# Reading the interface of a PadR minibinder

The target is a Thermococci protein containing a PadR transcription regulator N-terminal domain: MSELEKTFGIKVSPGAIYPILSSLRKSGLIEVAREGKREKKLYRITEKGEEYLKKHEDEVEEALEIANKLKEFSELGGREVAQVLREVIENIDKLSEEQKTALAREFSEFVKRIKIILLGGE

The starting binder has 68 residues: QSSSAALQRALIFMLPMLVEIAREQNGDDREVEIDEDDEEDEPFQELSFRFELYLLLNPSEAAALRSQ

The two are predicted to dock like this:
């Protein structure tokens, strides 16, 4: 569960987003719609939320540029890559010496291939 | 303080992302369906993943939010 926190010193938890969603609701920027089914909560951006976005338009524009990059990274399979890395970290103490050697080789090759791609296949 | 400012910047990051997800789901940028009680809910997983990346790319923000 918190192996990433122990290994990297980063507090990583499935609930890291909950305080942010709670703050959005408490600030009146979003609200929970009551007419939806119980299986999912329907959130609605409020009029205050829309005004907040307009008031901070420059900061929002910068945030959207970052968010779009993260969205594209996720759509390229970045989420699955992160999940596999979490599995490696979670099992690091159970890996054989042969498995560790193979992983080190795979990581080195992966990095090399990504760098070649970033250069446009030059 | 730094924790309050970091929270404000996190809200400024998160609110437009909710708008984007709403547009992707139904073309309406005001309503988004998220099941925060189901960790396997795809929109919730995606939102959470993007926020984790935001924290990874901004370690000082992550530290400020963590130290509260």
């Amino acid at each position: 569960m918190s192996e990433l926190e122990k290994t990297f010193g980063i507090k990583v938890s499935p609930g890291a987003i909950y305080p942010i969603l709670s703050s959005l609701r408490k600030s009146g920027l979003i609200e929970v719609a009551r007419e939806g089914k119980r299986e999912k909560k329907l959130y609605r951006i409020t009029e205050k939320g829309e005004e907040y976005l307009k008031k901070h338009e420059d900061e929002v524009e910068e945030a959207l540029e970052i968010a779009n990059k993260l969205k594209e990274f996720s759509e390229l399979g970045g989420r699955e890559v992160a999940q596999v890395l979490r599995e490696v970290i979670e099992n690091i103490d159970k890996l054989s010496e042969e498995q560790k050697t193979a992983l080190a080789r795979e990581f080195s090759e992966f990095v090399k291939r990504i760098k070649i791609i970033l250069l446009g296949g030059e | 303080q730094s924790s309050s400012a970091a929270l404000q910047r996190a809200l400024i990051f998160m609110l437009p992302m909710l708008v984007e997800i709403a547009r992707e789901q139904n073309g309406d940028d005001r309503e988004v369906e998220i099941d925060e009680d189901d960790e396997e809910d795809e929109p919730f997983q995606e939102l959470s993943f993007r926020f984790e990346l935001y924290l990874l790319l901004n370690p000082s923000e992550a530290a400020a939010l963590r130290s509260q």

The site offers hydrophobic helical surfaces and an exposed strand, target Lys41 to Ile45. Two binder helices lie against the former, and a binder strand pairs with the latter. All structures and binding effects here are computed, not measured, and may be mistaken.

Each mutant is built from and compared with the incumbent, the best design so far.

## Isoleucine 12 to tryptophan, methionine 14 to alanine, phenylalanine 49 to glutamate

Problem: May I ask whether these substitutions are bad news for binding?

Solution: Yes, binding is predicted to weaken, and no reliable pose emerges. The original helical residues pack against target Tyr52 and Val60, Ile17 and Leu24, and Phe73, respectively. Crowding, a cavity or a buried charge could each be responsible.

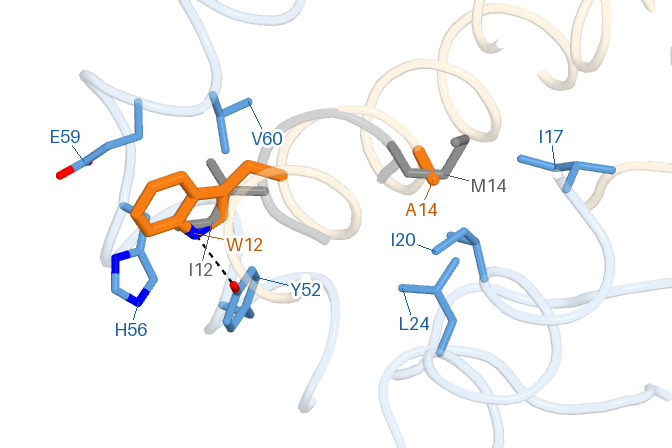
Isoleucine 12 to tryptophan and methionine 14 to alanine near target Tyr52 and Ile17, with old side chains gray, new ones orange and target residues blue. The close-ups each come from a single predicted structure, whose polar contacts are dashed; the discussion ignores those that don't recur across predictions.

## Methionine 14 to lysine, leucine 47 to phenylalanine

Problem: How would binding shift with this pair?

Solution: It would likely weaken sharply, and the model cannot place the binder confidently. Binder Met14 and Leu47 both touch target Ile17. Lysine probably suits this greasy patch poorly, and phenylalanine may crowd it.

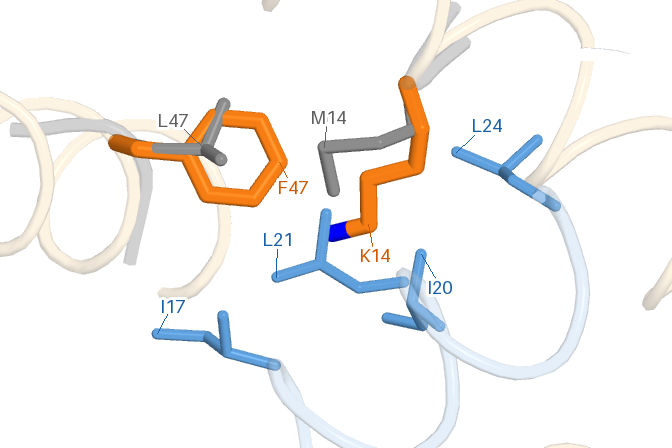
Methionine 14 to lysine and leucine 47 to phenylalanine near target Ile17, Ile20 and Leu24.

## Leucine 15 to glutamine, phenylalanine 49 to glutamate

Problem: Should this combination be avoided?

Solution: Yes, predicted binding drops steeply, leaving the pose uncertain. Binder Leu15 fills a pocket of target Leu24, Leu29, Ile45 and Leu53, while binder Phe49 rests on target Phe73. Polar groups would probably shed water there with little compensation.

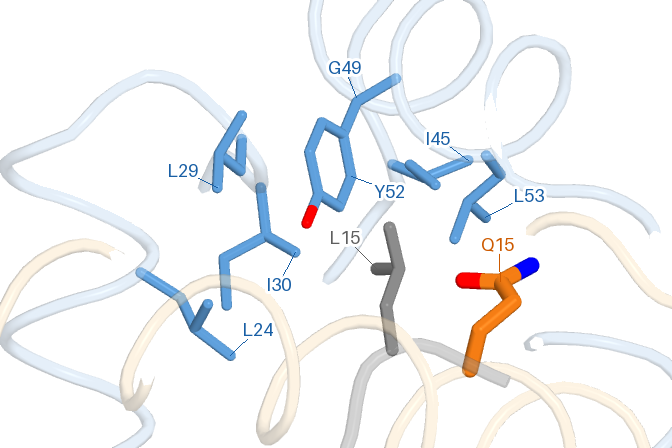
Leucine 15 to glutamine among target Leu24, Leu29, Ile45 and Leu53.

## Valine 19 to isoleucine, phenylalanine 44 to tyrosine, glutamine 45 to methionine

Problem: We are choosing designs to keep, so should this mutant bind worse than the incumbent?

Solution: No, it should bind about equally, so the incumbent stays. Isoleucine retains target Ile45, tyrosine trades target Tyr18 for Pro14, and methionine reaches target Gln83. These look like even exchanges.

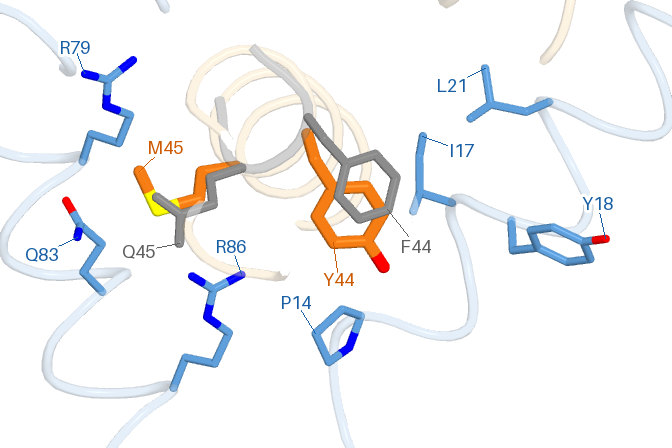
Phenylalanine 44 to tyrosine and glutamine 45 to methionine near target Pro14, Ile17 and Gln83.

## Phenylalanine 44 to tyrosine, glutamate 46 to arginine

Problem: Summarise the consequence for binding.

Solution: Essentially unaltered predicted binding, and no new incumbent. Tyrosine hydrogen-bonds to the backbone of target Pro14. Arginine forfeits a hydrogen bond to target Ser74 and a salt bridge to Arg79, suggesting that these are dispensable or offset.

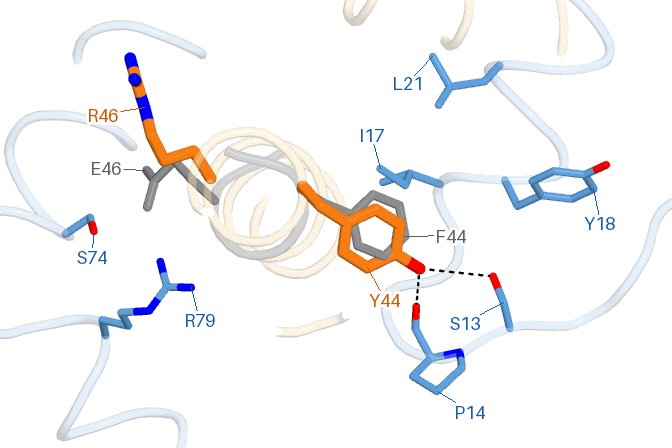
Phenylalanine 44 to tyrosine and glutamate 46 to arginine near target Pro14, Ser74 and Arg79.

## Phenylalanine 13 to tyrosine, aspartate 35 to arginine

Problem: Is this pair bad news for binding?

Solution: Yes, the prediction is weaker binding. Tyrosine exchanges target Ala67 and Leu70 for Ala63. In the binder's loop, arginine brings positive charge beside target Lys40, whose salt bridge to binder Asp41 disappears. Repulsion plausibly contributes.

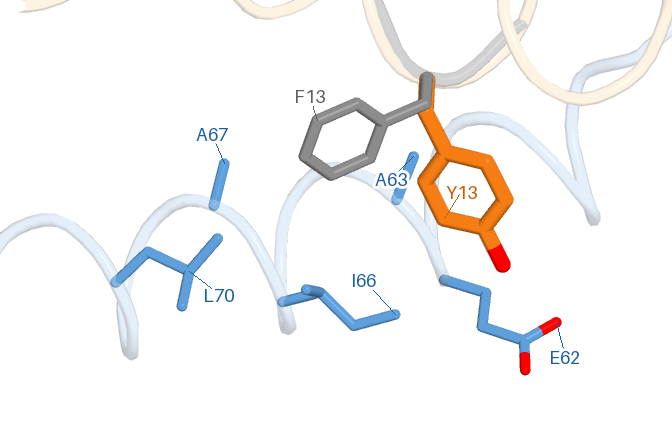
Phenylalanine 13 to tyrosine near target Ala63, Ile66, Ala67 and Leu70.

## Glutamine 8 to phenylalanine, valine 32 to leucine, isoleucine 34 to aspartate

Problem: What would these substitutions do to binding?

Solution: They would likely weaken it, and no dependable pose is found. Binder Gln8 only grazes the target, but binder Val32 and Ile34 pair with its strand and pack against its Tyr43. Aspartate, charged and a poor strand former, may unsettle that pairing.

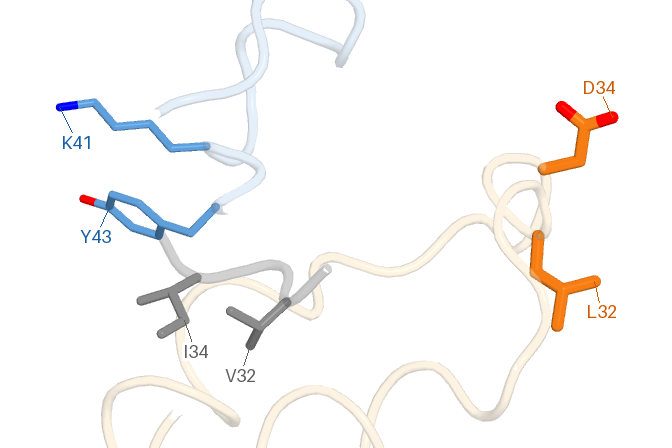
Isoleucine 34 to aspartate and valine 32 to leucine, overlaid on the earlier pose beside target Lys41 and Tyr43.

## Leucine 11 to methionine, aspartate 41 to glutamate

Problem: Should we avoid this mutant?

Solution: Not necessarily; it is predicted to be neutral, and the incumbent stands. Methionine keeps the packing against target Ser23 and Leu24, and glutamate keeps the salt bridge to target Lys40.

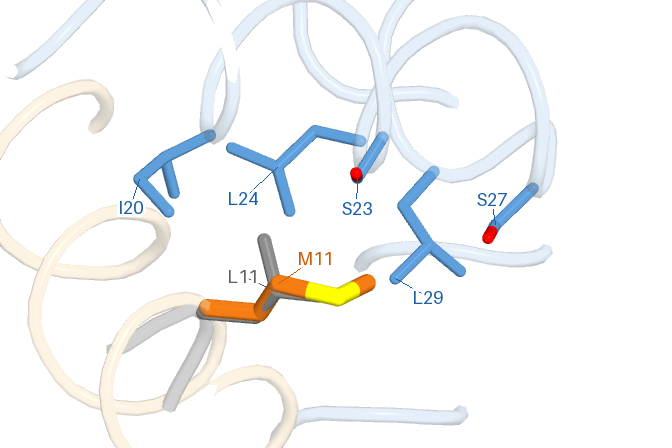
Leucine 11 to methionine beside target Ser23 and Leu24.

## Glutamate 36 to leucine, glutamate 46 to alanine

Problem: Should this mutant bind worse than the incumbent?

Solution: No, it should bind better, and it becomes the incumbent. In the binder's loop, leucine replaces polar bonds to target Lys41 and Tyr43 with packing against target Leu21 and Tyr43. Alanine gives up target Ser74 and the Arg79 salt bridge. Hydrophobic burial may outweigh these losses, though neither substitution is tested alone.

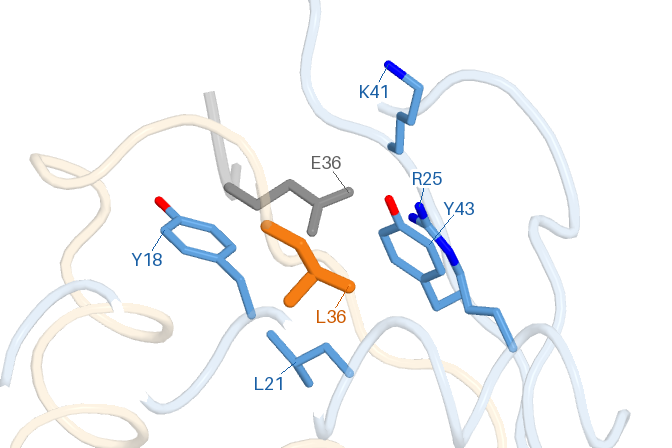
Glutamate 36 to leucine near target Tyr18, Leu21, Lys41 and Tyr43.

## Alanine 10 to leucine, leucine 11 to isoleucine, phenylalanine 44 to valine

Problem: Sum up the effect on binding.

Solution: Reduced binding is predicted. Leucine scarcely reaches target Ile20, which alanine packed against, and isoleucine swaps target Ser23 for Tyr52. Valine loses target Ile17 and Tyr18, touching only Pro14, so it may be too small.

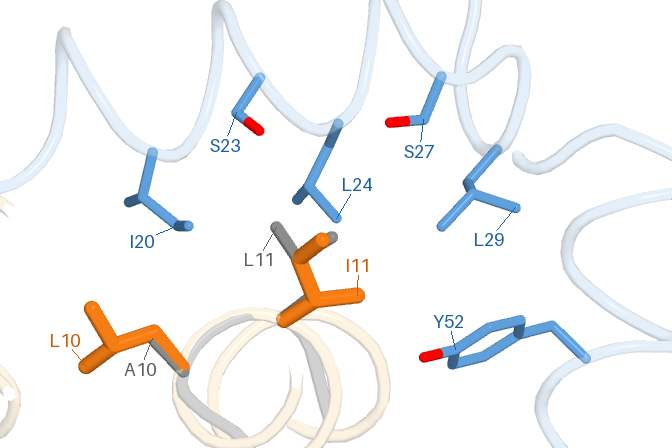
Leucine 11 to isoleucine and alanine 10 to leucine near target Ile20, Leu24 and Tyr52.

## Isoleucine 12 to methionine, glutamate 52 to leucine, leucine 55 to tyrosine

Problem: Do these substitutions spell bad news for binding?

Solution: Yes, predicted binding falls greatly, with no trustworthy pose. Binder Ile12 nestles among target Tyr52, His56 and Val60, binder Glu52 pairs with target Arg86, and binder Leu55 brushes target Ala16. Altered fit or the missing charge could matter.

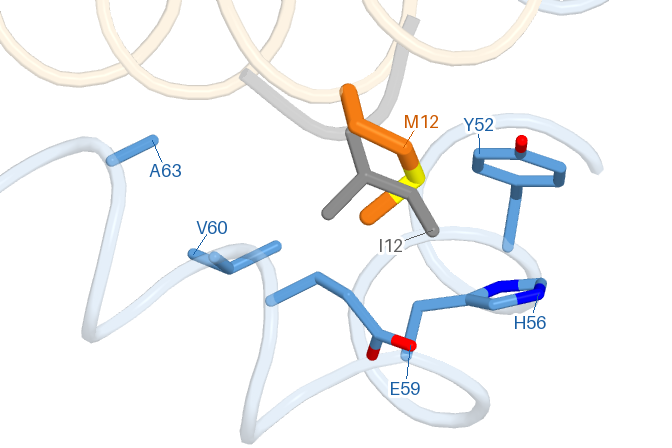
Isoleucine 12 to methionine near target Tyr52, His56, Glu59 and Val60.

## Phenylalanine 13 to arginine, leucine 15 to methionine, arginine 30 to tyrosine

Problem: How would binding respond to this set?

Solution: It would probably weaken greatly. Methionine keeps leucine's pocket contacts, and tyrosine keeps the backbone bond to target Ile45 but loses the Glu50 salt bridge. Arginine abandons target Ile66 and Ala67, making charge on this nonpolar surface a likely culprit.

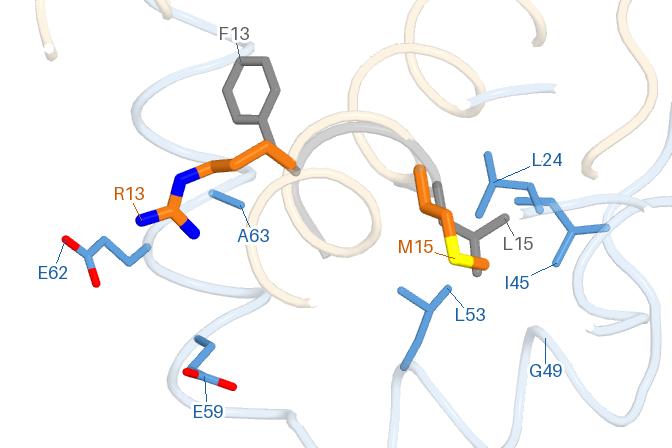
Leucine 15 to methionine and phenylalanine 13 to arginine near target Leu24, Ile45 and Ala63.

## Leucine 11 to glutamine, isoleucine 34 to leucine, serine 48 to arginine

Problem: Is this combination one to avoid?

Solution: No, it boosts predicted binding and becomes the incumbent. Glutamine still packs against target Leu24 and adds hydrogen bonds to target Ser23, Ser27 and Tyr52, which plausibly repay its burial. Leucine preserves the strand pairing and touches target Tyr43, while arginine packs against target Ile17.

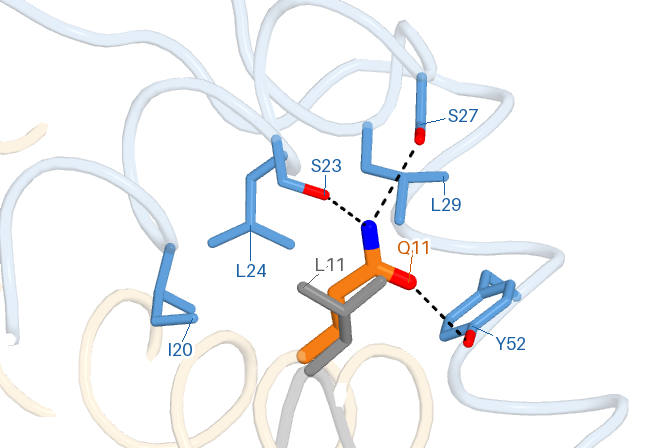
Leucine 11 to glutamine among target Ser23, Leu24, Ser27 and Tyr52.

## Leucine 15 to glutamate, aspartate 41 to glutamate, leucine 47 to phenylalanine

Problem: Would you expect this mutant to bind worse than the incumbent?

Solution: Yes, far worse in the prediction, which settles on no clear pose. Glutamate at binder position 41 was tolerated earlier. Suspicion therefore falls on a charge in the pocket around target Leu24 and Ile45, or on phenylalanine crowding target Ile17.

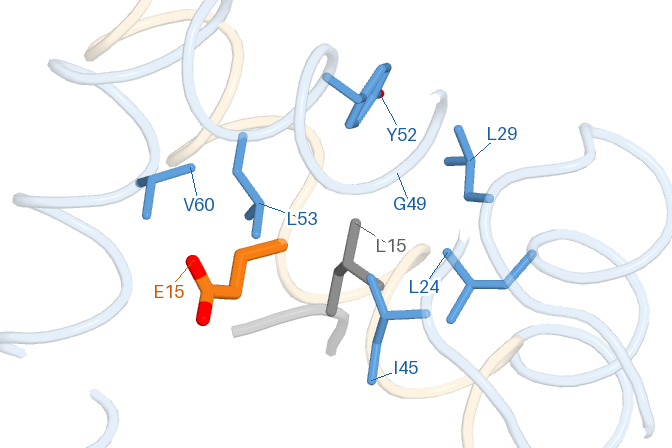
Leucine 15 to glutamate, overlaid on the earlier pose among target Leu24, Leu29, Ile45 and Leu53.

## Leucine 18 to methionine, glutamate 20 to methionine

Problem: State the consequence for binding.

Solution: Reduced predicted binding. Binder Met18 adds target Leu21 to its Ile30 contact, and binder Met20 lies against target Leu64, Ala67, Asn68 and Lys71. However, target Lys71 loses its salt bridges to binder Glu20 and Glu24, and binder Gln11 loses its bond to target Tyr52. These losses may outweigh the packing.

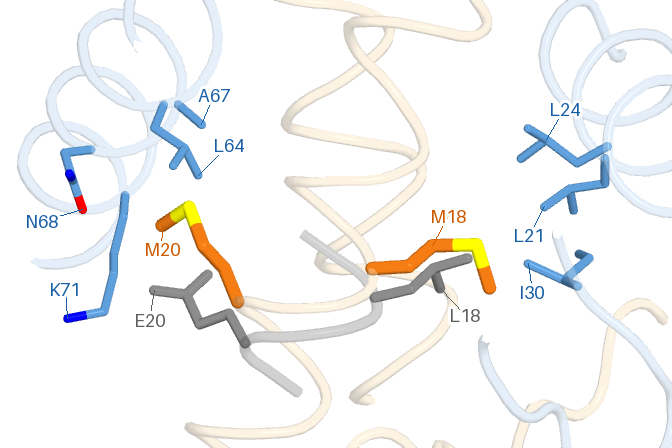
Leucine 18 to methionine and glutamate 20 to methionine near target Ile30, Ala67 and Lys71.

## Proline 16 to valine, arginine 30 to leucine, leucine 53 to methionine

Problem: Are these substitutions bad news for binding?

Solution: No, the prediction brings good news, and this mutant is the new incumbent. Valine trades target Leu53 and Val60 for Ala63, keeps Leu64, and may steady the binder's helix by restoring a backbone NH. Leucine replaces the salt bridge to target Glu50 with packing against Ile45 and Glu50. Methionine keeps target Leu70 but loses Phe73. The credit cannot be divided.

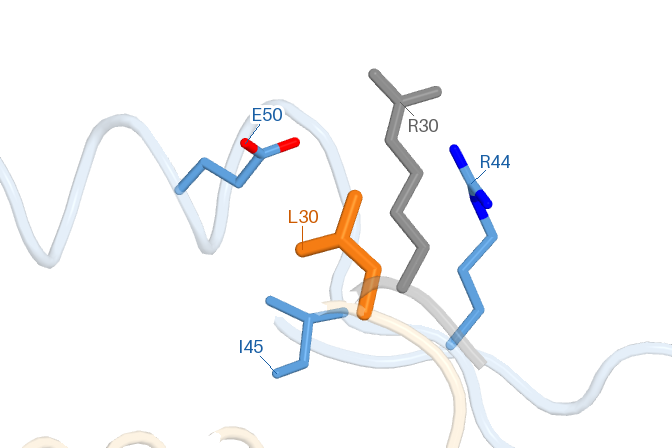
Arginine 30 to leucine beside target Arg44, Ile45 and Glu50.

## Leucine 15 to phenylalanine, glutamate 52 to asparagine

Problem: Which way would binding move with this pair?

Solution: It would likely weaken. Phenylalanine gains target Ile30 and Gly49 but loses Leu24, perhaps fitting the pocket less well. Asparagine forfeits the salt bridge to target Arg86.

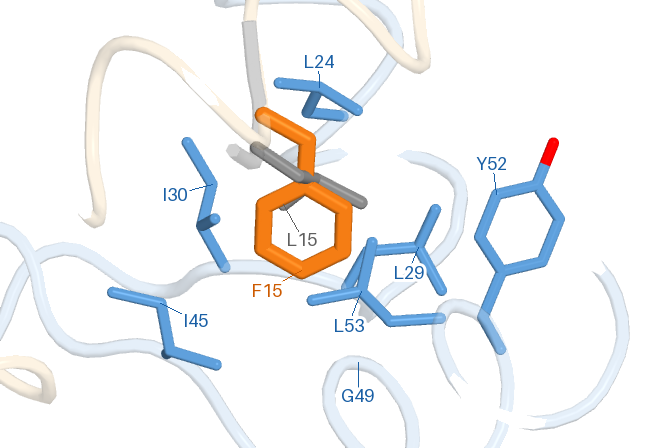
Leucine 15 to phenylalanine among target Leu24, Leu29, Ile30 and Ile45.

## Glutamate 20 to methionine, aspartate 28 to asparagine

Problem: Should these substitutions be avoided?

Solution: No, predicted binding improves, and both are kept. Binder Glu20 has already lost its salt bridge to target Lys71, so methionine now gains target Ala67 at little apparent cost. Binder Glu24 also keeps its bridge, unlike in the earlier Met20 mutant. Binder position 28 makes no lasting contact, so any role it has is unexplained.

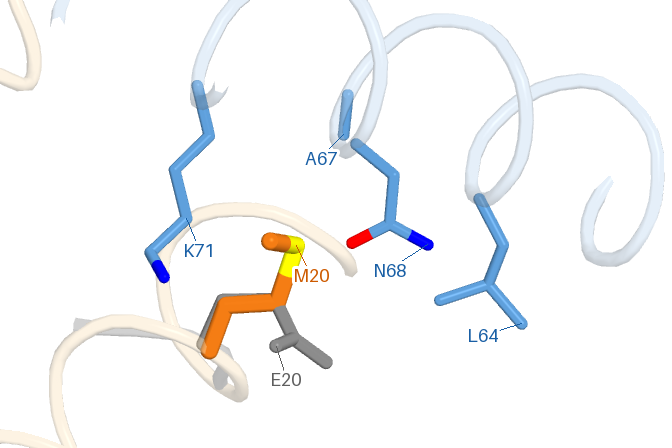
Glutamate 20 to methionine near target Leu64, Ala67, Asn68 and Lys71.

## What the target wants

This last incumbent is the best design overall, with a confidently modelled interface and far better predicted binding than the start: QSSSAALQRAQIFMLVMLVMIAREQNGNDLEVELDLDDEEDEPFQALRFRFEMYLLLNPSEAAALRSQ

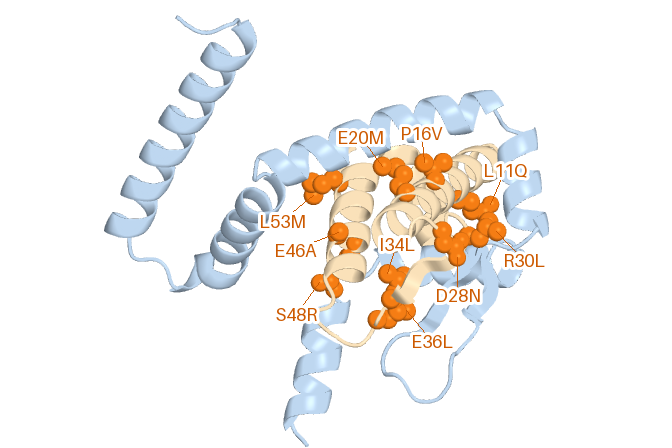
The final complex, with the target pale blue, the binder pale orange and side chains that differ from the start as orange spheres.

The predictions favor a hydrophobic core of binder Ile12, Phe13, Met14, Leu15, Phe44, Leu47 and Phe49, with leucine at 15 filling the pocket around target Leu24 and Ile45. They also favor nonpolar residues at binder positions 30, 32 and 34, paired with the target's strand, and leucine at 36 against target Leu21.

Polar groups appear to help where partners await them: binder Gln11 with target Ser23, Ser27 and Tyr52, and binder Glu24, Asp41 and Glu52 with target Lys71, Lys40 and Arg86.

Because the substitutions come in groups, individual roles remain inferences. Still, the predictions argue against charging or markedly resizing core residues, putting aspartate at binder position 34, or placing positive charge beside target Lys40.